# Editing a minibinder against a Bacillota phosphoesterase

Target phosphoesterase, possibly a single domain: MKLIVMSDTHGQTNEIINIINDINDADLVIHLGDYAKDAKKISEHIKQDIVYVKGNCDFRGKNTNEDEILHIQGKKIFLTHGHKYGIKYSLNGIYYKAKEINADIVLFGHSHVPLGVVHDDILFFNPGSPTIPRGMSKKSYGIIEINKKIDFKHQIIG

Starting minibinder, 67 residues: SRREIRQRVIDAEELRRLARERGVSVKELIRELFAEAARNGMEAQPILQGERADPVVVLSEVVPVPQ

Co-folded model of the target and the binder:
């Protein structure tokens, strides 16, 4: 099962929509917030289903989920924007949350910096930002393939 | 894509060993690693630190992918 993972699009959706459609064979799109409304706009222009969560810049209104749990191919996936766990300082908060719920994968955003590492048998994956990367990073998104094992990579844009 | 992100985990045991080799605290070592990463166009991220967690740092770089 092939996932396209993105976060922190901040109102710019045209390029990532084209990328999703060019890939063509993804099964699910995941948007980790900032902005949740970007996920809605993306959903109108792609064939795949999209799952999304609220980011720190998403205004309160209706009760949109800040965190989500998915079950895919026997793997438990925790989705969070990450801002409420202080992920800009460390991953301690999401690490302990992942252990608490027995997650196999944690998907998070907020920092605009890509990360993809396995620690303690948990994949911690941040797709970065396809539009406004931070630090030394480039525009990016993620591809995760879940079968008997988990394969993950970042794709650099431009 | 013709580029990928390569990531290396430096766990607590390696951080302590490197700090000992350099004659600095682990906190000072992490600061040095961040500065070295920036000079080399790499990203450094602390994934565990402080309190009761043993520190873990990740270094990331963009590398070309051979045909």
């Amino acid at each position: 099962m092939k996932l396209i993972v993105m976060s922190d699009t901040h109102g710019q959706t045209n390029e990532i929509i084209n990328i999703i459609n060019d890939i063509n064979d993804a099964d699910l799109v995941i948007h980790l917030g900032d902005y949740a409304k970007d996920a809605k706009k993306i959903s109108e222009h792609i064939k795949q289903d999209i799952v999304y969560v609220k980011g720190n810049c998403d205004f309160r209104g209706k009760n949109t989920n800040e965190d989500e749990i998915l079950h895919i191919q026997g793997k438990k996936i925790f989705l969070t924007h990450g801002h409420k766990y202080g992920i800009k300082y460390s991953l301690n908060g999401i690490y302990y949350k992942a252990k608490e719920i027995n997650a196999d994968i944690v998907l998070f955003g907020h920092s605009h910096v890509p990360l993809g590492v396995v620690h303690d048998d948990i994949l911690f994956f941040n797709p970065g930002s396809p539009t406004i990367p931070r630090g030394m990073s480039k525009k990016s998104y993620g591809i995760i393939e879940i079968n008997k094992k988990i394969d993950f990579k970042h794709q650099i844009i431009g | 894509s013709r580029r990928e992100i390569r990531q290396r985990v430096i766990d607590a045991e390696e951080l302590r060993r490197l700090a000992r080799e350099r004659g600095v605290s682990v906190k000072e070592l992490i600061r040095e690693l961040f500065a070295e990463a920036a000079r080399n166009g790499m990203e450094a991220q602390p994934i565990l630190q402080g309190e009761r967690a043993d520190p873990v740092v990740v270094l990331s770089e963009v590398v070309p992918v051979p045909q």

The site centres on a target strand carrying Leu115, Gly116, Val117 and His119. To one side is a helix with Tyr89, Leu91, Asn92 and Tyr95; to the other are His154, Ile156 and the loop around Met136. Every structure and change in binding described here is computed, and none is measured.

## Round 1: Ile5Pro and Gln45Met

Ile5, on the binder's first strand, lies against target Pro114, His154 and Ile156. Gln45, on its second, touches target Val113 and Leu115 and hydrogen-bonds to the Pro114 backbone. The pair scores far below the starting design, our first baseline. No reliable complex emerges; proline may disrupt the strand, but either edit could be responsible.

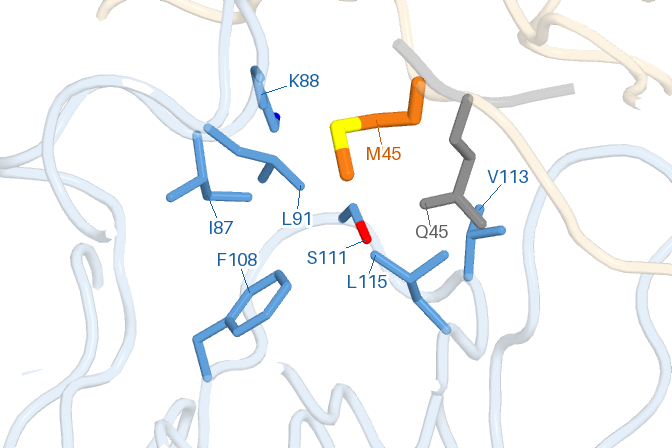
Gln45Met near target Leu91, Val113 and Leu115, with the old side chain gray, the new one orange and target residues blue. In every panel, a dashed line is a polar contact in that particular model; the description keeps to bonds found in a majority of the models.

## Round 2: Ile5Gln

Ile5 now changes alone, within its niche of target Pro114, His154 and Ile156. Computed binding drops sharply, and the binder cannot be placed with confidence. A polar amide probably suits this largely nonpolar patch poorly.

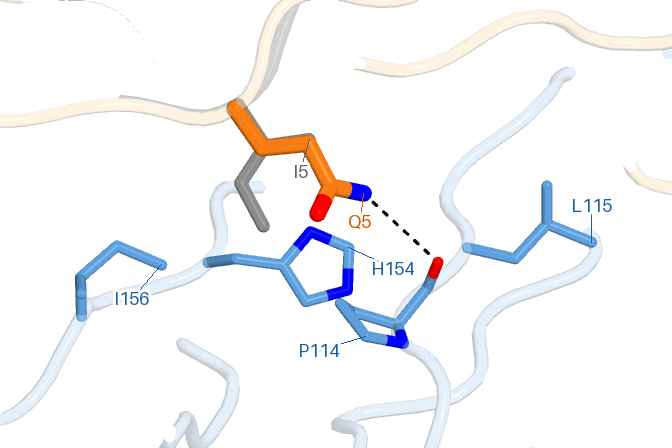
Ile5Gln beside target Pro114, His154 and Ile156.

## Round 3: Glu43Leu and Gln49Asp

Second-strand Glu43 touches target Val113 and hydrogen-bonds to the Met136 backbone. Loop residue Gln49 meets target Ser90 and hydrogen-bonds to the Tyr89 backbone and, through its own backbone, to Asn92. This variant ranks far worse. Lost side-chain hydrogen bonds are a plausible cause, but there is no trustworthy structure to check.

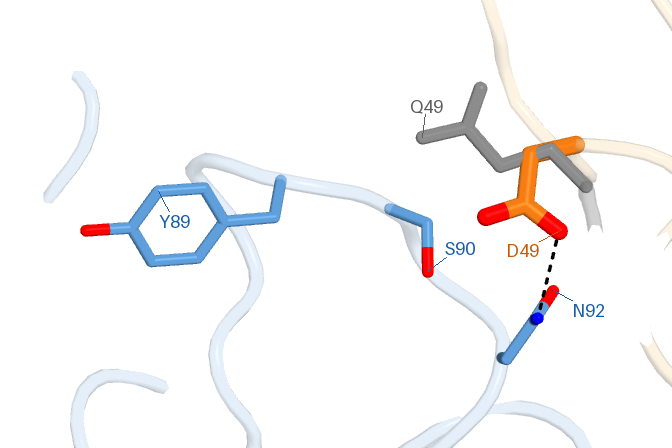
Gln49Asp beside target Tyr89, Ser90 and Asn92.

## Round 4: Ile47Val and Ala53Val

Second-strand Ile47 pairs backbone to backbone with target Leu91 and rests against Leu91 and Leu115. Loop residue Ala53 grazes target Asn92 and Tyr96. The design scores above the baseline, and both edits carry forward.

Val47 keeps the Leu91 interactions and trades Leu115 for Val117, while Val53 stays peripheral. A better fit at 47 seems likelier, though neither edit is isolated.

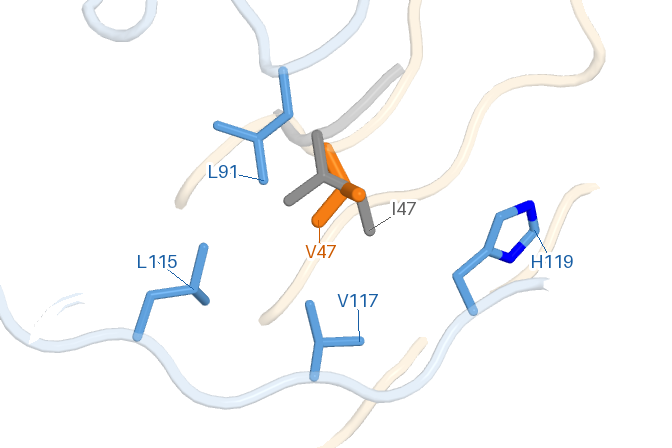
Ile47Val among target Leu91, Leu115 and Val117.

## Round 5: Gln49Asp

Gln49, which reaches the target's Tyr89 backbone, becomes aspartate on its own. Computed binding goes down. Asp49 gains a hydrogen bond to target Asn92, and binder Val53 settles against target Tyr95 and Tyr96, but the Tyr89 bond disappears. Aspartate is shorter and has no side-chain donor, which probably explains the loss.

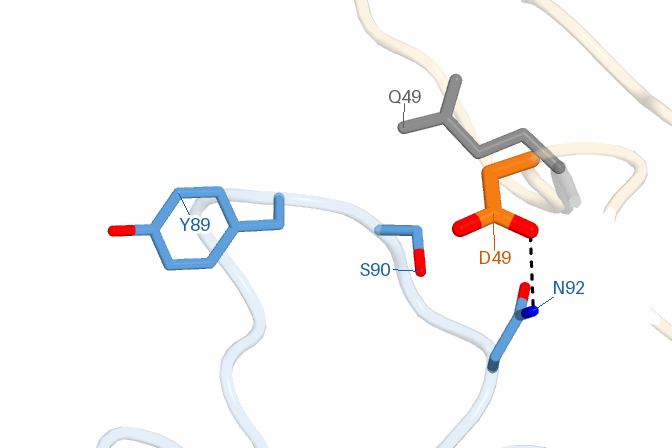
Gln49Asp with target Tyr89, Ser90 and Asn92.

## Round 6: Val62Ala

Val62, on the third strand, leans on target Ile156. Trimming it to alanine is predicted to destabilize the complex. Ala62 hardly reaches Ile156, and binder Arg3 loses its hydrogen bond to the target's Gly158 backbone, suggesting that valine's bulk steadies this corner.

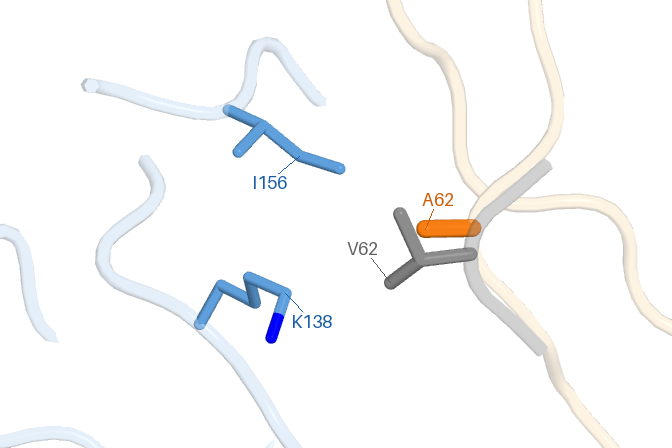
Val62Ala near target Lys138 and Ile156.

## Round 7: Val47Phe

Phenylalanine replaces Val47, which sits against target Leu91 and Val117. The result ranks worse. The Leu91 interactions survive, but the ring leaves Val117 for target His119 and Phe124, and binder Gln7 gains a bond to the target's Pro114 backbone. Despite these additions, a compact side chain apparently fits better.

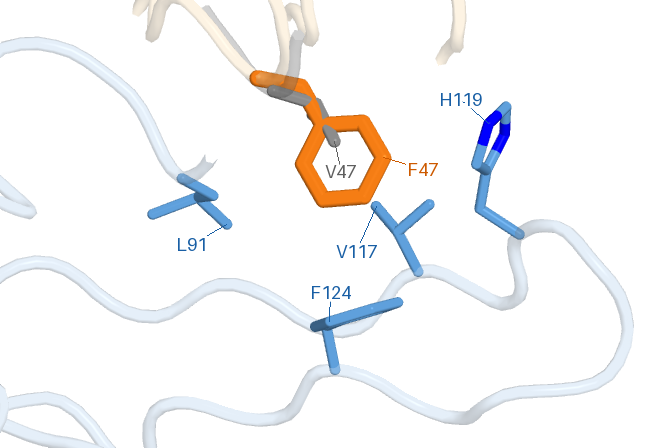
Val47Phe among target Leu91, Val117, His119 and Phe124.

## Round 8: Gln7Ser and Glu43Leu

First-strand Gln7 lies along target Leu115 and Gly116, hydrogen-bonding to the latter's backbone; Glu43 bonds to the target's Met136 backbone. Computed binding is essentially unchanged, so the baseline stays.

Ser7 only brushes Gly116, while Leu43 gives up the hydrogen bond and nestles against target Val113, Pro114, Met136 and Ser137. A gain may offset a loss, or both edits may matter little.

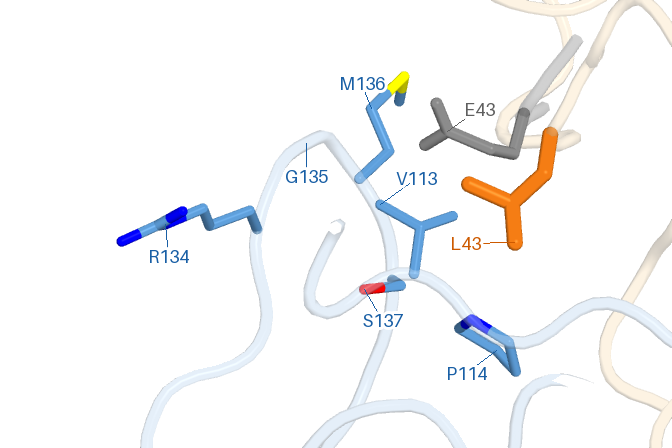
Glu43Leu beside target Val113, Pro114, Met136 and Ser137.

## Round 9: Gln7His

Gln7, still against target Leu115 and Gly116, becomes histidine. The edit is predicted to stabilize the complex and joins the baseline. His7 preserves glutamine's contacts and also touches and hydrogen-bonds to target His154, while binder Glu43 closes against target Met136. The ring likely helps by bridging Gly116 and His154.

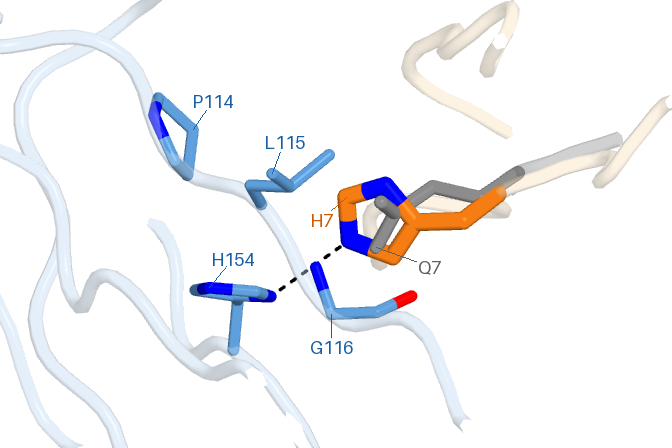
Gln7His with target Leu115, Gly116 and His154.

## Round 10: Val9Ala and Glu51Pro

First-strand Val9 touches target Val117; loop residue Glu51 has no lasting target contact. The variant scores about level with the baseline and is not kept. Ala9 nearly loses Val117 and Pro51 stays uninvolved, so the contact at 9 seems a modest contributor.

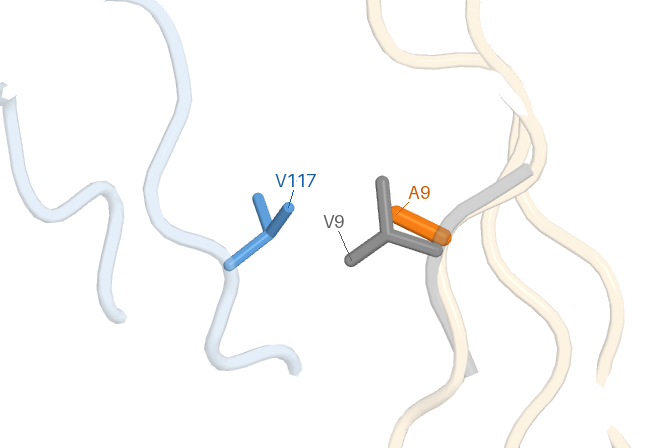
Val9Ala opposite target Val117.

## Round 11: Leu48Phe and Arg52Glu

Second-strand Leu48 fits against target Asn92, Tyr95 and His119, while loop residue Arg52 has no consistent target partner. Together the edits rank far worse. Phe48 leaves Asn92 and adds target Leu91 and Phe124, and Glu52 hydrogen-bonds to target Tyr96. These contacts do not explain so large a fall.

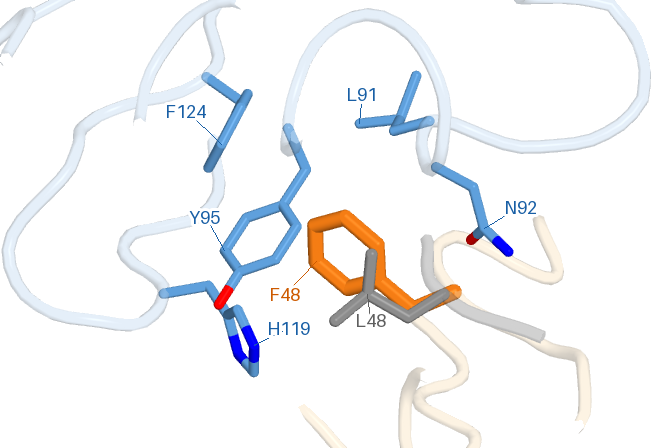
Leu48Phe among target Asn92, Tyr95, His119 and Phe124.

## Round 12: His7Asn and Gln49Leu

His7 links target Gly116 and His154, and Gln49 bonds to the target's Tyr89 backbone. Replacing both sends computed binding steeply down.

Asn7 loses histidine's hydrogen bonds. Leu49 moves onto target Leu91, Tyr95, His119 and Phe124, and binder Leu48 takes over Val47's backbone bond to Leu91. The strand appears to slip register, perhaps to bury the new leucine, though either edit may carry the cost.

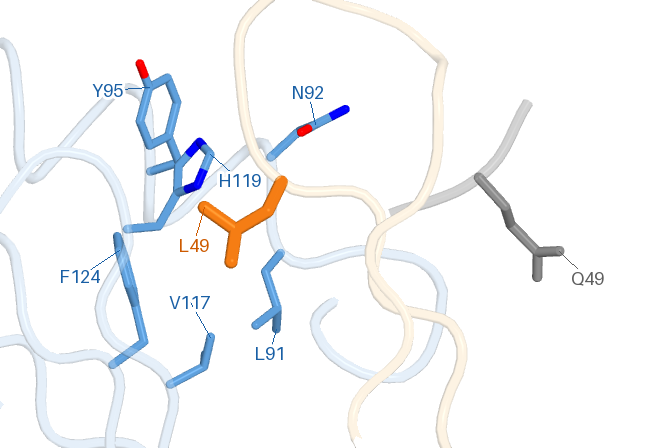
Gln49Leu near target Leu91, Tyr95, His119 and Phe124, with the old binder superposed on the new pose.

## Round 13: Gln45Trp

Tryptophan replaces Gln45, which touches target Val113 and Leu115 and bonds to the Pro114 backbone. It scores far below the baseline. The indole additionally reaches target Leu91 and Ser111, but the Pro114 bond is gone, and extra surface apparently cannot compensate.

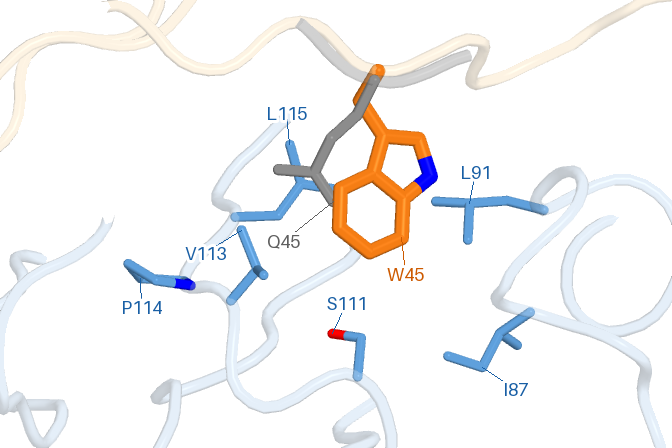
Gln45Trp among target Leu91, Ser111, Val113 and Pro114.

## Round 14: Met42Glu and Leu48Phe

Loop residue Met42 skims target Met136, and Leu48 meets target Asn92, Tyr95 and His119. The pair is predicted to destabilize the complex greatly. Glu42 remains marginal, Phe48 shifts as before, and binder Gln45 loses target Val113. Suspicion falls on the phenylalanine shared with round 11.

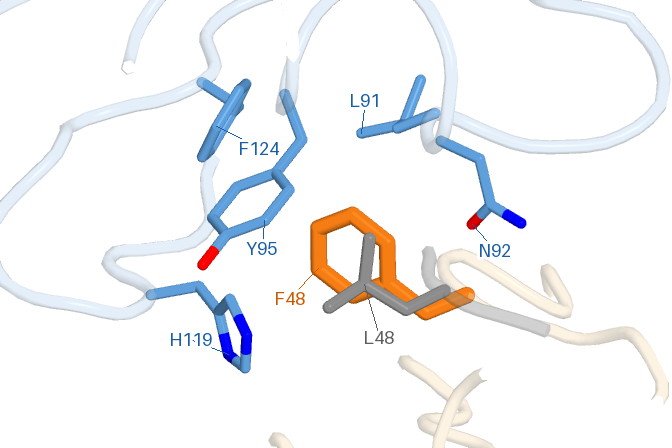
Leu48Phe beside target Leu91, Tyr95 and Phe124.

## Round 15: Gln45Val

Gln45, spanning target Val113 to Leu115, now becomes a small, strand-friendly valine. The design ranks far worse. Val45 keeps only a glancing contact with Leu115, and binder His7 loosens against target His154. Large and small replacements both forfeit the Pro114 bond, which points to glutamine's reach and amide as the useful features.

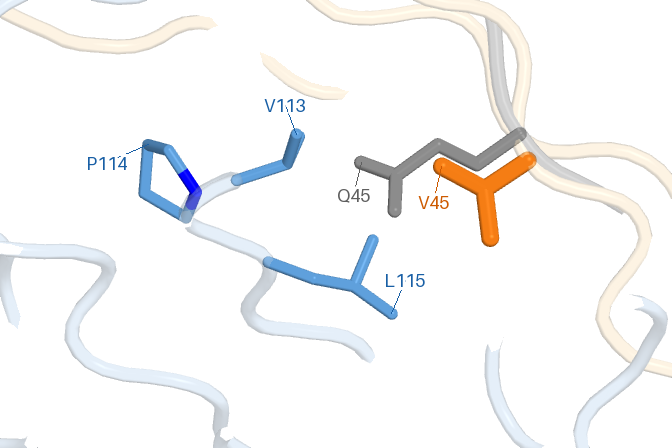
Gln45Val beside target Val113, Pro114 and Leu115.

## Round 16: Glu43Gln

This edit removes the charge from Glu43, which touches target Val113, Gly135 and Met136. Computed binding holds about steady, and glutamate stays. Gln43 retains Val113 and the Met136 backbone bond, so the charge seems dispensable.

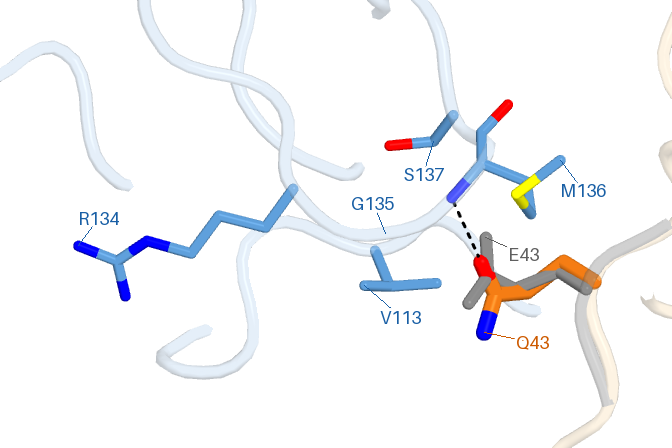
Glu43Gln near target Val113, Gly135 and Met136.

## Round 17: Leu48Phe

Leu48, against target Asn92, Tyr95 and His119, changes by itself. The variant scores far below the baseline, so this edit could account for rounds 11 and 14. Phe48 adds target Leu91 and Phe124, but binder Gln45 and Gln49 lose their contacts with target Val113 and Ser90, respectively. The ring probably nudges its neighbours out of place.

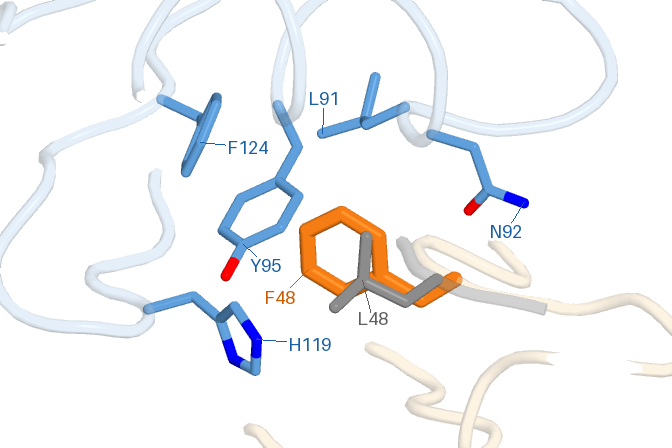
Leu48Phe with target Leu91, Asn92, Tyr95, His119 and Phe124.

## The resulting design: Gln7His, Ile47Val and Ala53Val

The best design is the baseline set in round 9. It ranks far better than the start, and its interface is predicted with confidence.

Final sequence: SRREIRHRVIDAEELRRLARERGVSVKELIRELFAEAARNGMEAQPVLQGERVDPVVVLSEVVPVPQ

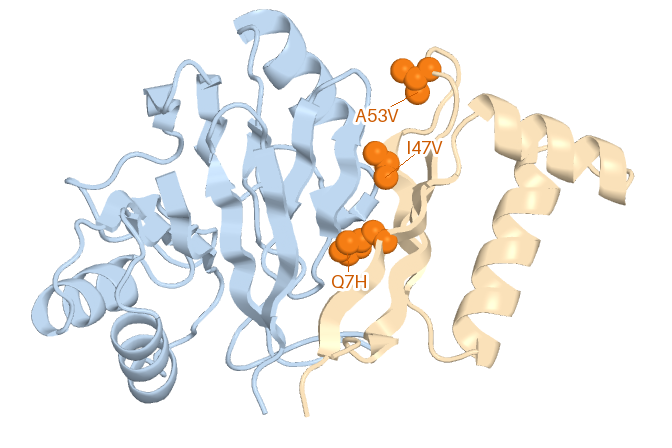
The final complex, with the target pale blue, the binder pale orange and side chains that differ from the start as orange spheres.

## What this target wants from a binder

The predictions favor polar side chains long enough to reach the target's backbone: binder His7 to Gly116, Gln45 to Pro114 and Gln49 to Tyr89. Histidine at 7 also engages target His154.

Around these, they favor moderately sized aliphatic residues: binder Ile5 and Val62 against target Ile156, Val47 against Leu91 and Val117 with its backbone paired to Leu91, and Leu48 against Tyr95 and His119. Binder positions 9 and 43 look more forgiving.

They disfavor aromatic rings at 45, 47 and 48, glutamine at 5, and shorter side chains at 45, 49 and 62. Touching more of the target is not enough: bulkier residues repeatedly add contacts here while computed binding falls.